Antibody variants against the J domain of DnaJ

An aspartate stands out in this binding site, completing the His-Pro-Asp motif through which J domains engage Hsp70 chaperones. The target is the J domain of the chaperone protein DnaJ from Rhodopseudomonas sp., and the site spans the motif's loop and the flanking helices.

Target sequence: CYYETLEVERNADDSTLKSAFRKLAMKWHPDRNPGDPQCEIKFKEINEAYEVLKDGDKRAAYDRYG

Starting antibody Fv: VH: QVQLVQSGAEVKKPGASVKVSCKASGYTFTDGYIHWVRQAPGQGLEWVGWIDIYLDLTFYAQKFRGRVTMTRDTSISTAYMELSRLRSDDTAVYYCAREKSWLRSPSRAFDPWGRGTLVTVSS VL: QAVLTQPPSVSGAPGQRVTISCTGSSSNIGAGYSVHWYQQLPGTAPKLLIYENNKRPSGVPDRFSGSKSGTSASLAITGLQAEDEADYYCQSMDSRLKARVFGGGTQLTVL

Backbone model:
């Protein structure tokens, strides 16, 4: 679930989504955590979730289908 | 074509600040880093730091922490490096260089580079 | 001191082969980070020559090649030409410094 990935509620507004994304992106940034393969994995997951949820059309489709 | 166009040469006195610009074109500006690298006359390349354009997140080489600030303006696809409390050994050509986001390219190489901005600090 | 060590200069005659070494440590090249090479012709900005140890961008002739082993990397230039006279820099990532690191540069002279 993308909302769980970003550690936010399903009804999070754009400001909340952006704030949550930035916090997690800083924590798991591969250039701040070099040599940690879990950071690369988490960073990719966080980016994928935000790319869907930040876009109104993609978010609506995700909420409907999955 | 991907281009980085830098601001013109600057002459400064010790103690002043300088702000160099780097305007990007030919790619999605938010898809990567801008690095700043300097080269003193007759010397090698010295990495100053990076800015992750999408995240607005910076990291500076320890030597420059406290004196350098890297910013960007996504509305005009421009990155900036400001260096304060200038001294004569800050005289160098300052390059900006693009690194693609690791999510889109694992290369981590710098391509392209700007042509450089000469900053001269003289008393 | 540069984090990556390169010889300050190398030279060769036209048509010869030269190599430029780039010696790192366990926190950079030895940690498995890629090595990139840049060519800086006199009075110009650096230009990407080799990326990810051994890959050439479009427009770079195949007489330029790169390799990496252990804590070191090498740039090889075969069929040396006058226009190859330039400064060459290696670059990698360092996990201890959390920074991009350069070699000190190598001045190639074609005799």
């Amino acid at each position: 679930c993308y909302y769980e990935t970003l550690e936010v509620e399903r009804n999070a507004d754009d400001s909340t989504l952006k704030s949550a994304f930035r916090k997690l992106a800083m924590k798991w940034h591969p250039d701040r955590n070099p040599g940690d393969p879990q950071c690369e994995i988490k960073f990719k997951e966080i980016n994928e979730a935000y790319e869907v949820l930040k876009d109104g059309d993609k978010r609506a489709a995700y909420d409907r289908y999955g | 074509q991907v281009q980085l166009v830098q601001s013109g040469a600057e002459v400064k006195k010790p103690g002043a600040s300088v702000k160099v610009s780097c305007k990007a074109s030919g790619y999605t500006f938010t898809d990567g880093y801008i690095h700043w690298v300097r080269q003193a006359p007759g010397q090698g390349l010295e990495w100053v730091g990076w800015i992750d354009i999408y995240l607005d997140l910076t990291f500076y080489a320890q030597k420059f922490r406290g004196r350098v600030t890297m910013t960007r303006d996504t509305s005009i696809s421009t990155a900036y490096m400001e260096l304060s409390r200038l001294r004569s050994d800050d005289t160098a050509v300052y390059y900006c260089a693009r690194e693609k986001s690791w999510l889109r390219s694992p290369s981590r190489a710098f391509d392209p580079w700007g042509r450089g901005t000469l900053v001269t600090v003289s008393s | 001191q540069a984090v990556l060590t390169q010889p300050p200069s190398v030279s060769g005659a036209p048509g010869q082969r030269v190599t430029i070494s780039c010696t790192g440590s366990s926190s950079n090249i030895g940690a498995g980070y890629s090595v990139h090479w840049y060519q800086q012709l006199p009075g110009t900005a650096p230009k990407l020559l080799i990326y990810e140890n051994n890959k050439r961008p479009s427009g770079v002739p195949d007489r330029f090649s790169g390799s990496k082993s252990g804590t070191s990397a090498s740039l090889a230039i075969t069929g040396l030409q006058a226009e190859d006279e330039a400064d060459y820099y290696c670059q990698s990532m360092d996990s201890r410094l959390k920074a991009r690191v350069f070699g000190g540069g190598t001045q190639l002279t074609v005799l």

Numbering is sequential along each chain and follows no antibody scheme. Antibody residues carry the label VH or VL, and unlabelled residues belong to the target. All structures here are predicted, and every outcome comes from comparing computed interfaces, with nothing measured.

The starting design is the first current lead. In it, the motif's Asp31 pairs with VH Arg108 and VL Arg100, while His29 meets VH Tyr33, VH Trp50 and VH Asp52. CDR-H2 and CDR-H3 reach the helices, and VL covers Pro34 and Gly35.

1. VH Glu99Arg, in CDR-H3, leaves predicted binding about the same. The glutamate lies close to the like charge of Asp31, so a positive side chain makes chemical sense. The mutant cannot be placed reliably on the target, however, and no new contact can be assigned. The current lead stays.

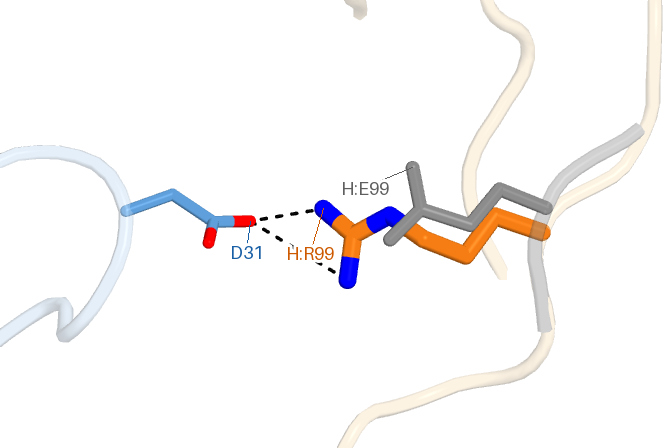
VH Glu99Arg is shown near Asp31, with the old side chain gray, the new one orange and the target residue blue. Each close-up shows one of several predicted models, with close polar atoms joined by dashes; the text counts only contacts that most of the models share.

2. VH Leu57Lys, in CDR-H2, gives a poorer predicted binder. The leucine rests against Met26, His29 and Arg32, whereas the lysine's position is uncertain. A positive charge plausibly suits neither the nonpolar methionine nor the neighboring arginine, and the leucine is kept.

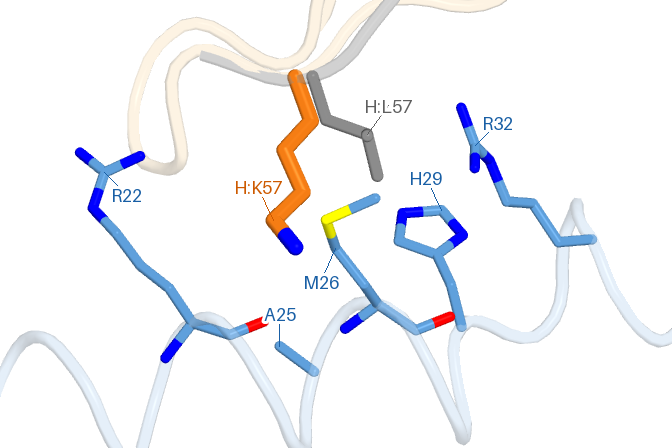
VH Leu57Lys is overlaid on the earlier pose, with target Arg22, Ala25, Met26, His29 and Arg32.

3. The mutant VH Leu55Asp/VH Arg108Asn/VL Arg100Gln is a poorer predicted binder than the current lead. VH Leu55, in CDR-H2, occupies a nonpolar patch of Phe21, Ala25 and Phe43, where a carboxylate would probably be costly to bury. The other mutations remove the charges that pair with Asp31. No dependable structure emerges, and these effects cannot be separated.

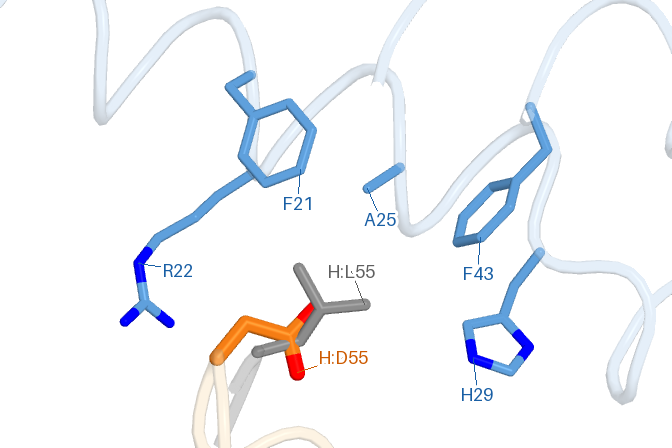
VH Leu55Asp is superimposed on the earlier pose beside target Phe21, Arg22, Ala25, His29 and Phe43.

4. With VL Arg100Tyr, in CDR-L3, the antibody becomes a poorer predicted binder. The arginine forms a salt bridge with Asp31, which neutral tyrosine cannot do. Although the new arrangement is unresolved, the likely cost is losing positive charge near Asp31 with nothing to replace it.

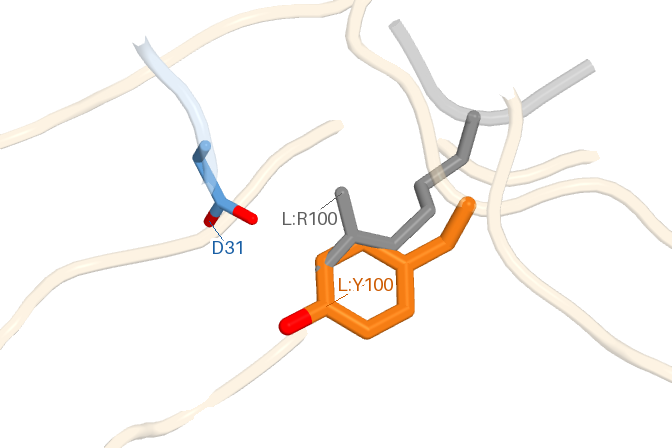
VL Arg100Tyr appears with target Asp31.

5. Combining VH Asp52His/VH Leu55Glu/VH Trp102Met yields a poorer predicted binder. In the current lead, VH Asp52 of CDR-H2 hydrogen-bonds to His29, and VH Trp102 of CDR-H3 spreads over Pro30, Glu40, Phe43 and Lys44. The mutant's contacts are unknown. Bringing charge into the nonpolar patch around VH Leu55 may hurt, as may losing the broad indole ring.

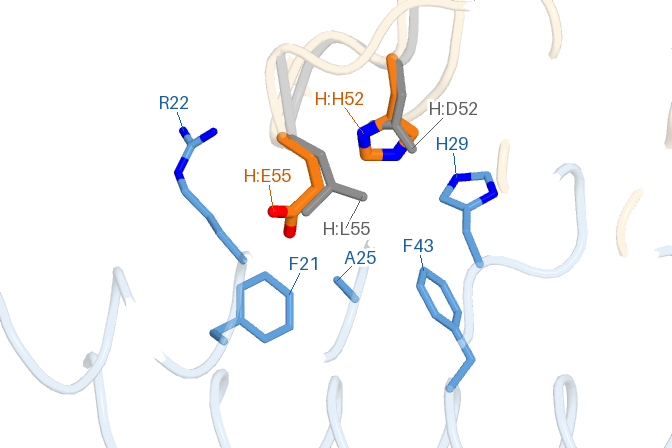
VH Leu55Glu/VH Asp52His is laid over the earlier pose, with target Phe21, Arg22, Ala25, His29 and Phe43.

6. VH Arg108Ile, in CDR-H3, makes a poorer predicted binder. A short, branched hydrocarbon replaces a side chain that forms a salt bridge with Asp31. The modelled complex is too uncertain to inspect, but this single mutation suggests that the charge pair matters.

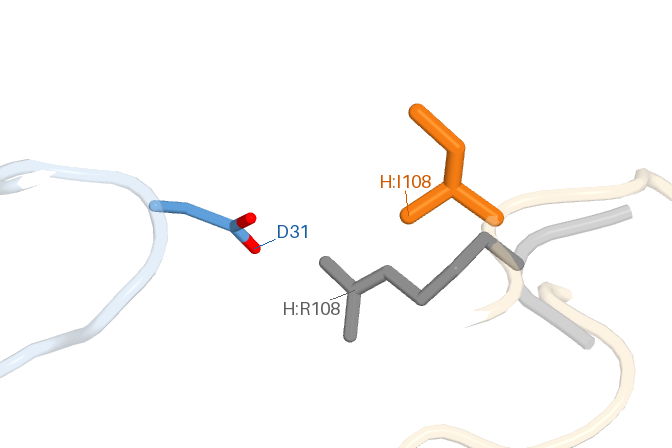
VH Arg108Ile is overlaid on the earlier pose next to target Asp31.

7. VH Tyr33Trp/VH Leu57Val/VH Phe59Tyr comes out as a poorer predicted binder. VH Tyr33, in CDR-H1, hydrogen-bonds to His29 and Asp31, and tryptophan is bulkier and lacks its hydroxyl. Valine shortens the reach toward Met26, while VH Phe59, in CDR-H2, only grazes Arg32 to begin with. With the mutant's placement in doubt, the cause remains open.

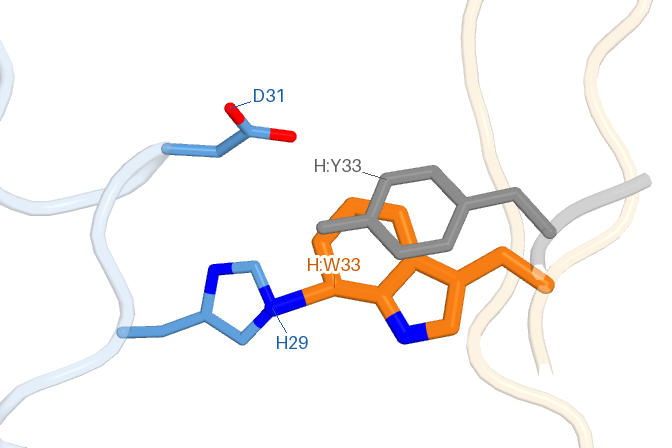
VH Tyr33Trp is drawn with target His29 and Asp31.

8. The mutations VH Tyr33His/VH Asp52Ser/VH Tyr54Gln produce a poorer predicted binder. VH Tyr54, in CDR-H2, lies against Phe21 and Tyr50 and hydrogen-bonds to Lys54. Glutamine has no ring to offer those aromatic neighbors, and the other mutations shorten partners of His29. Lost surface contact is a plausible explanation, though there is no trustworthy structure to confirm it.

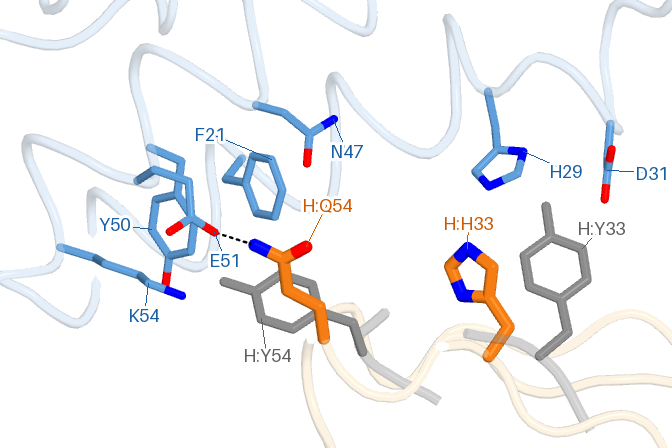
VH Tyr54Gln/VH Tyr33His is shown among target Phe21, His29, Asp31, Asn47, Tyr50, Glu51 and Lys54.

9. VH Asp56His, in CDR-H2, is neither a better nor a poorer predicted binder. Both residues merely brush Arg22, which may explain the indifference. Elsewhere, VH Trp50 gains contact with Arg32 and VH Tyr54 loses contact with Tyr50. The aspartate is retained.

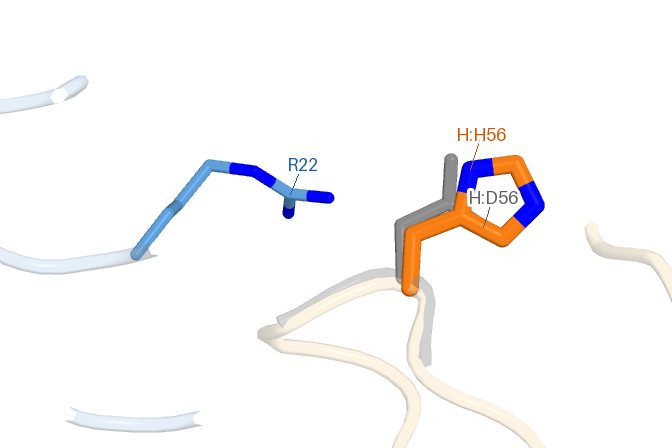
VH Asp56His appears beside target Arg22.

10. Introducing VH Leu57Ser/VL Met93Tyr/VL Arg100His results in a poorer predicted binder. Serine offers little nonpolar surface to Met26, tyrosine puts a rigid ring where flexible VL Met93 of CDR-L3 meets Pro34, and mostly neutral histidine is a doubtful charge partner for Asp31. Any of these could contribute, and how the mutant sits is unclear.

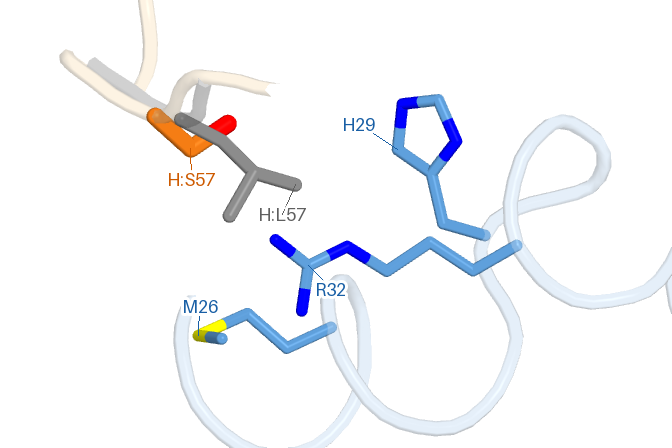
VH Leu57Ser is superimposed on the earlier pose, with target Met26, His29 and Arg32.

11. VH Asp52Arg/VH Leu57Pro/VH Arg108Thr is a poorer predicted binder, so the starting design remains the current lead. Threonine cannot keep the salt bridge to Asp31, echoing mutant 6. Proline may also distort CDR-H2, and arginine reverses the charge beside His29. These are inferences from the old contacts, since the new ones cannot be established.

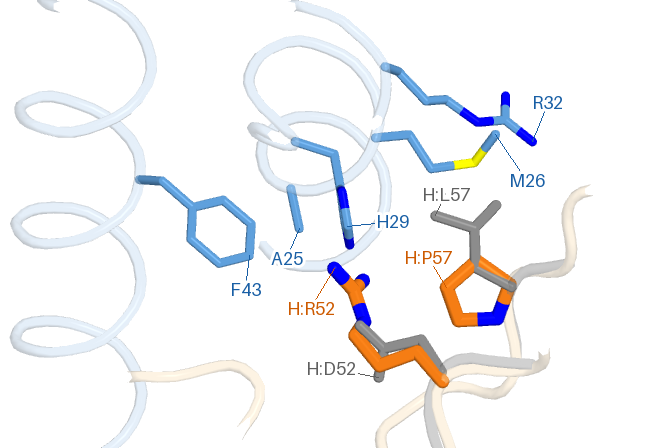
VH Asp52Arg/VH Leu57Pro is laid over the earlier pose near target Ala25, Met26, His29, Arg32 and Phe43.

12. VL Tyr33Phe, in CDR-L1, gives a better predicted binder and becomes the current lead. The tyrosine hydrogen-bonds to the backbone of Gly35, whereas phenylalanine settles against both Pro34 and Gly35. This stretch has no polar side chains and seems to favor a plain ring. The gain comes even though VH Leu55 loses touch with Phe43.

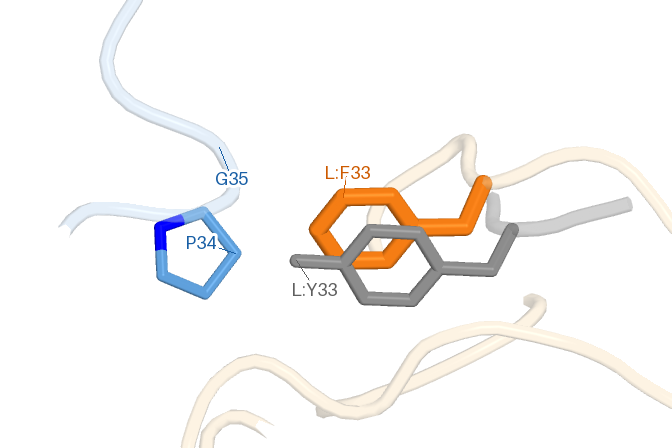
VL Tyr33Phe is drawn with target Pro34 and Gly35.

13. With VH Asp52Trp, in CDR-H2, the antibody is a far better predicted binder, and the mutation is carried forward. The aspartate only hydrogen-bonds to His29, while the indole nestles among Phe21, Ala25, His29 and Phe43. Covering this largely nonpolar patch probably drives the gain. The antibody also shifts: VH Trp50 takes over hydrogen bonding to Asp31 from VH Tyr33, and VH Tyr54 leaves Phe21 for Lys18, adding a backbone hydrogen bond there.

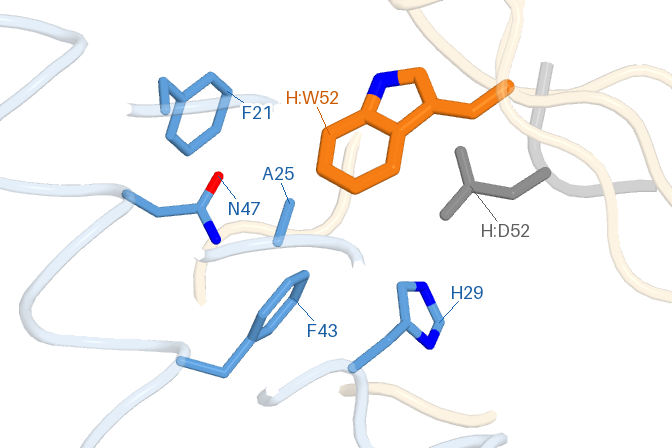
VH Asp52Trp is shown among target Phe21, Ala25, His29, Phe43 and Asn47.

14. VH Leu103Asn, in CDR-H3, makes a comparable predicted binder and is not adopted. Although the leucine touches Phe43, Lys44 and Asn47 in the starting design, it has no consistent partner in the current lead. Neither does the asparagine, so there is apparently little to gain or lose.

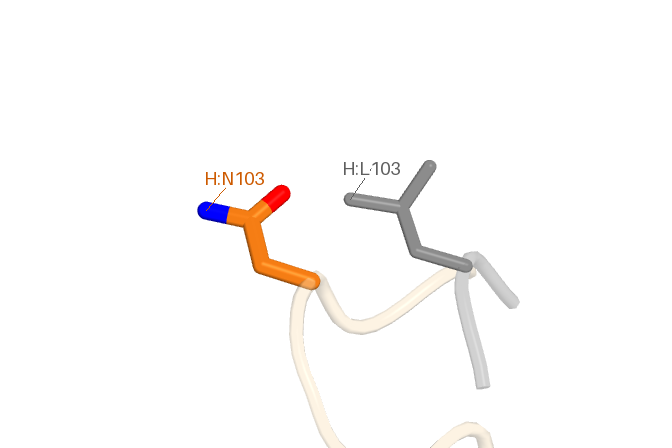
VH Leu103Asn is shown with the old binder laid onto the new pose and no target residue near enough to draw.

15. The mutant VH Glu99Arg/VL Arg96Ser/VL Arg100Phe is a better predicted binder and takes over as the current lead. VH Arg99 forms a salt bridge with Asp31, while the bridge from VL Arg100 gives way to contact from a phenyl ring. VL position 96, in CDR-L3, makes no lasting contact either way, and VH Trp102 gains contact with Pro30 and Phe43. In effect, a positive charge moves from VL to VH, which may explain why an aromatic ring is accepted here but not in mutant 4. No single mutation can take the credit, especially as VH Glu99Arg alone changes little in the starting design.

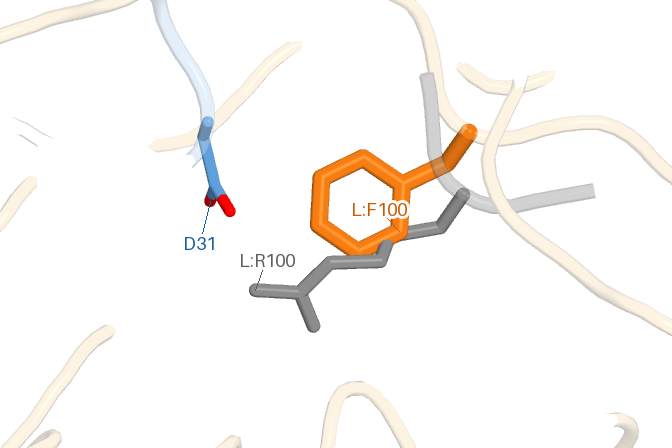
VL Arg100Phe appears next to target Asp31.

16. VH Tyr33Trp/VH Tyr54Phe/VH Phe59Leu yields a poorer predicted binder. Each new side chain keeps its predecessor's neighbors, but hydrogen bonds disappear between VH position 33 and His29, and from VH position 54 to Tyr50 and Lys18. VH Leu57 gains Arg22, while VH Trp102 loses Pro30 and VH Leu103 loses the contacts it now has with Asn47 and Glu51. The tyrosine hydroxyls may matter, though neither is tested alone.

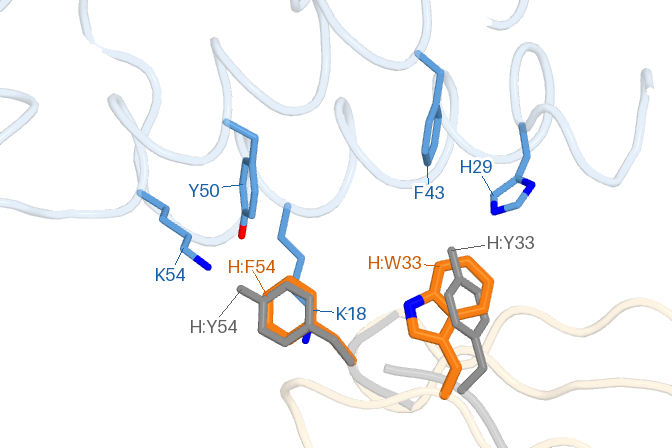
VH Tyr54Phe/VH Tyr33Trp is drawn with target Lys18, His29, Phe43, Tyr50 and Lys54.

17. VH Phe59Pro, in CDR-H2, makes a far poorer predicted binder. In the current lead the phenyl ring covers Asp31 and Arg32, but proline scarcely reaches Arg32. VH Trp50 also loses Asp31, hydrogen bond included, and VH Trp52 loses Phe21. New CDR-H3 contacts with Glu40, Phe43 and Lys44 do not compensate. Proline probably both removes useful surface and disturbs the backbone supporting these tryptophans.

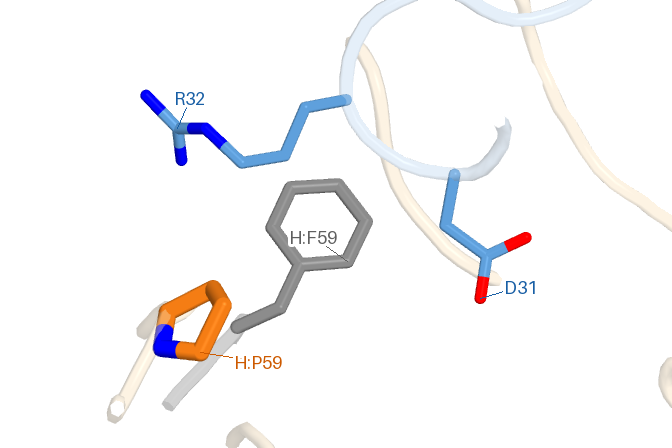
VH Phe59Pro is shown beside target Asp31 and Arg32.

18. Together, VH Tyr33Val/VH Arg104Phe/VL Phe33Tyr give a poorer predicted binder, leaving the current lead in place. Valine loses the contact with His29, and the VL tyrosine returns to its Gly35 hydrogen bond, undoing mutant 12. Both plausibly contribute. VH Phe104, in CDR-H3, reaches Lys44 where the arginine has no stable partner, but VH Trp102 loses Pro30 and Phe43, and VH Leu103 loses Asn47.

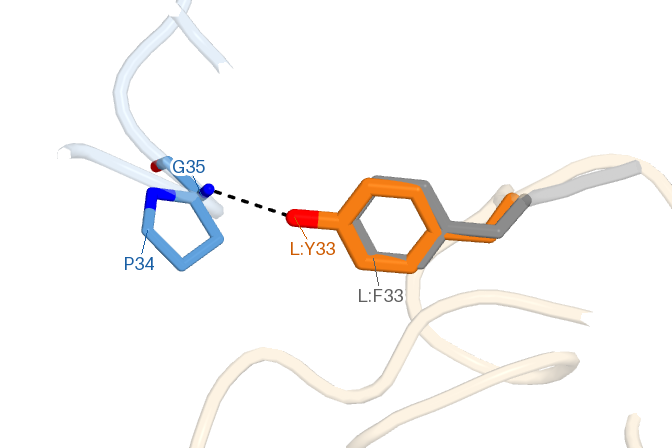
VL Phe33Tyr appears with target Pro34 and Gly35.

The best design overall is mutant 15, a far better predicted binder than the start, with a confidently modelled interface. It carries VH Asp52Trp/VH Glu99Arg and VL Tyr33Phe/VL Arg96Ser/VL Arg100Phe.

Final sequence: VH: QVQLVQSGAEVKKPGASVKVSCKASGYTFTDGYIHWVRQAPGQGLEWVGWIWIYLDLTFYAQKFRGRVTMTRDTSISTAYMELSRLRSDDTAVYYCARRKSWLRSPSRAFDPWGRGTLVTVSS VL: QAVLTQPPSVSGAPGQRVTISCTGSSSNIGAGFSVHWYQQLPGTAPKLLIYENNKRPSGVPDRFSGSKSGTSASLAITGLQAEDEADYYCQSMDSSLKAFVFGGGTQLTVL

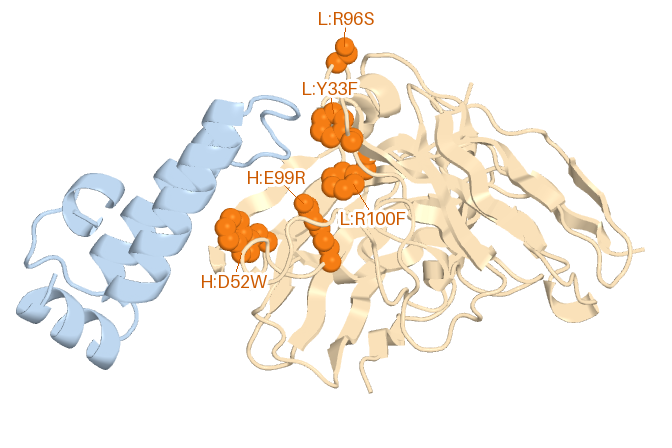
The whole final complex shows the target in pale blue, the binder in pale orange and the side chains that differ from the start as orange spheres.

The predictions favor a binder that surrounds Asp31 with positive charge and aromatic rings. VH Arg99 and VH Arg108 supply the salt bridges, while VH Trp50, VH Phe59 and VL Phe100 enclose the aspartate. On the helices, the clearest preference is for tryptophan at VH 52, against Phe21, Ala25, Phe43 and the adjoining His29, with leucines at VH 55 and VH 57 extending the nonpolar cover. Tyrosines at VH 33 and VH 54 appear useful for hydrogen bonding to His29 and Tyr50, though that evidence comes from combined mutations. Against Pro34 and Gly35, phenylalanine is favored over tyrosine at VL 33.

The predictions disfavor removing an arginine from Asp31 without replacing its charge, placing charged side chains at VH 55 or VH 57 and, most strongly, putting proline at VH 59. VH 56 and VH 103 tolerate the substitutions tried, with no predicted gain.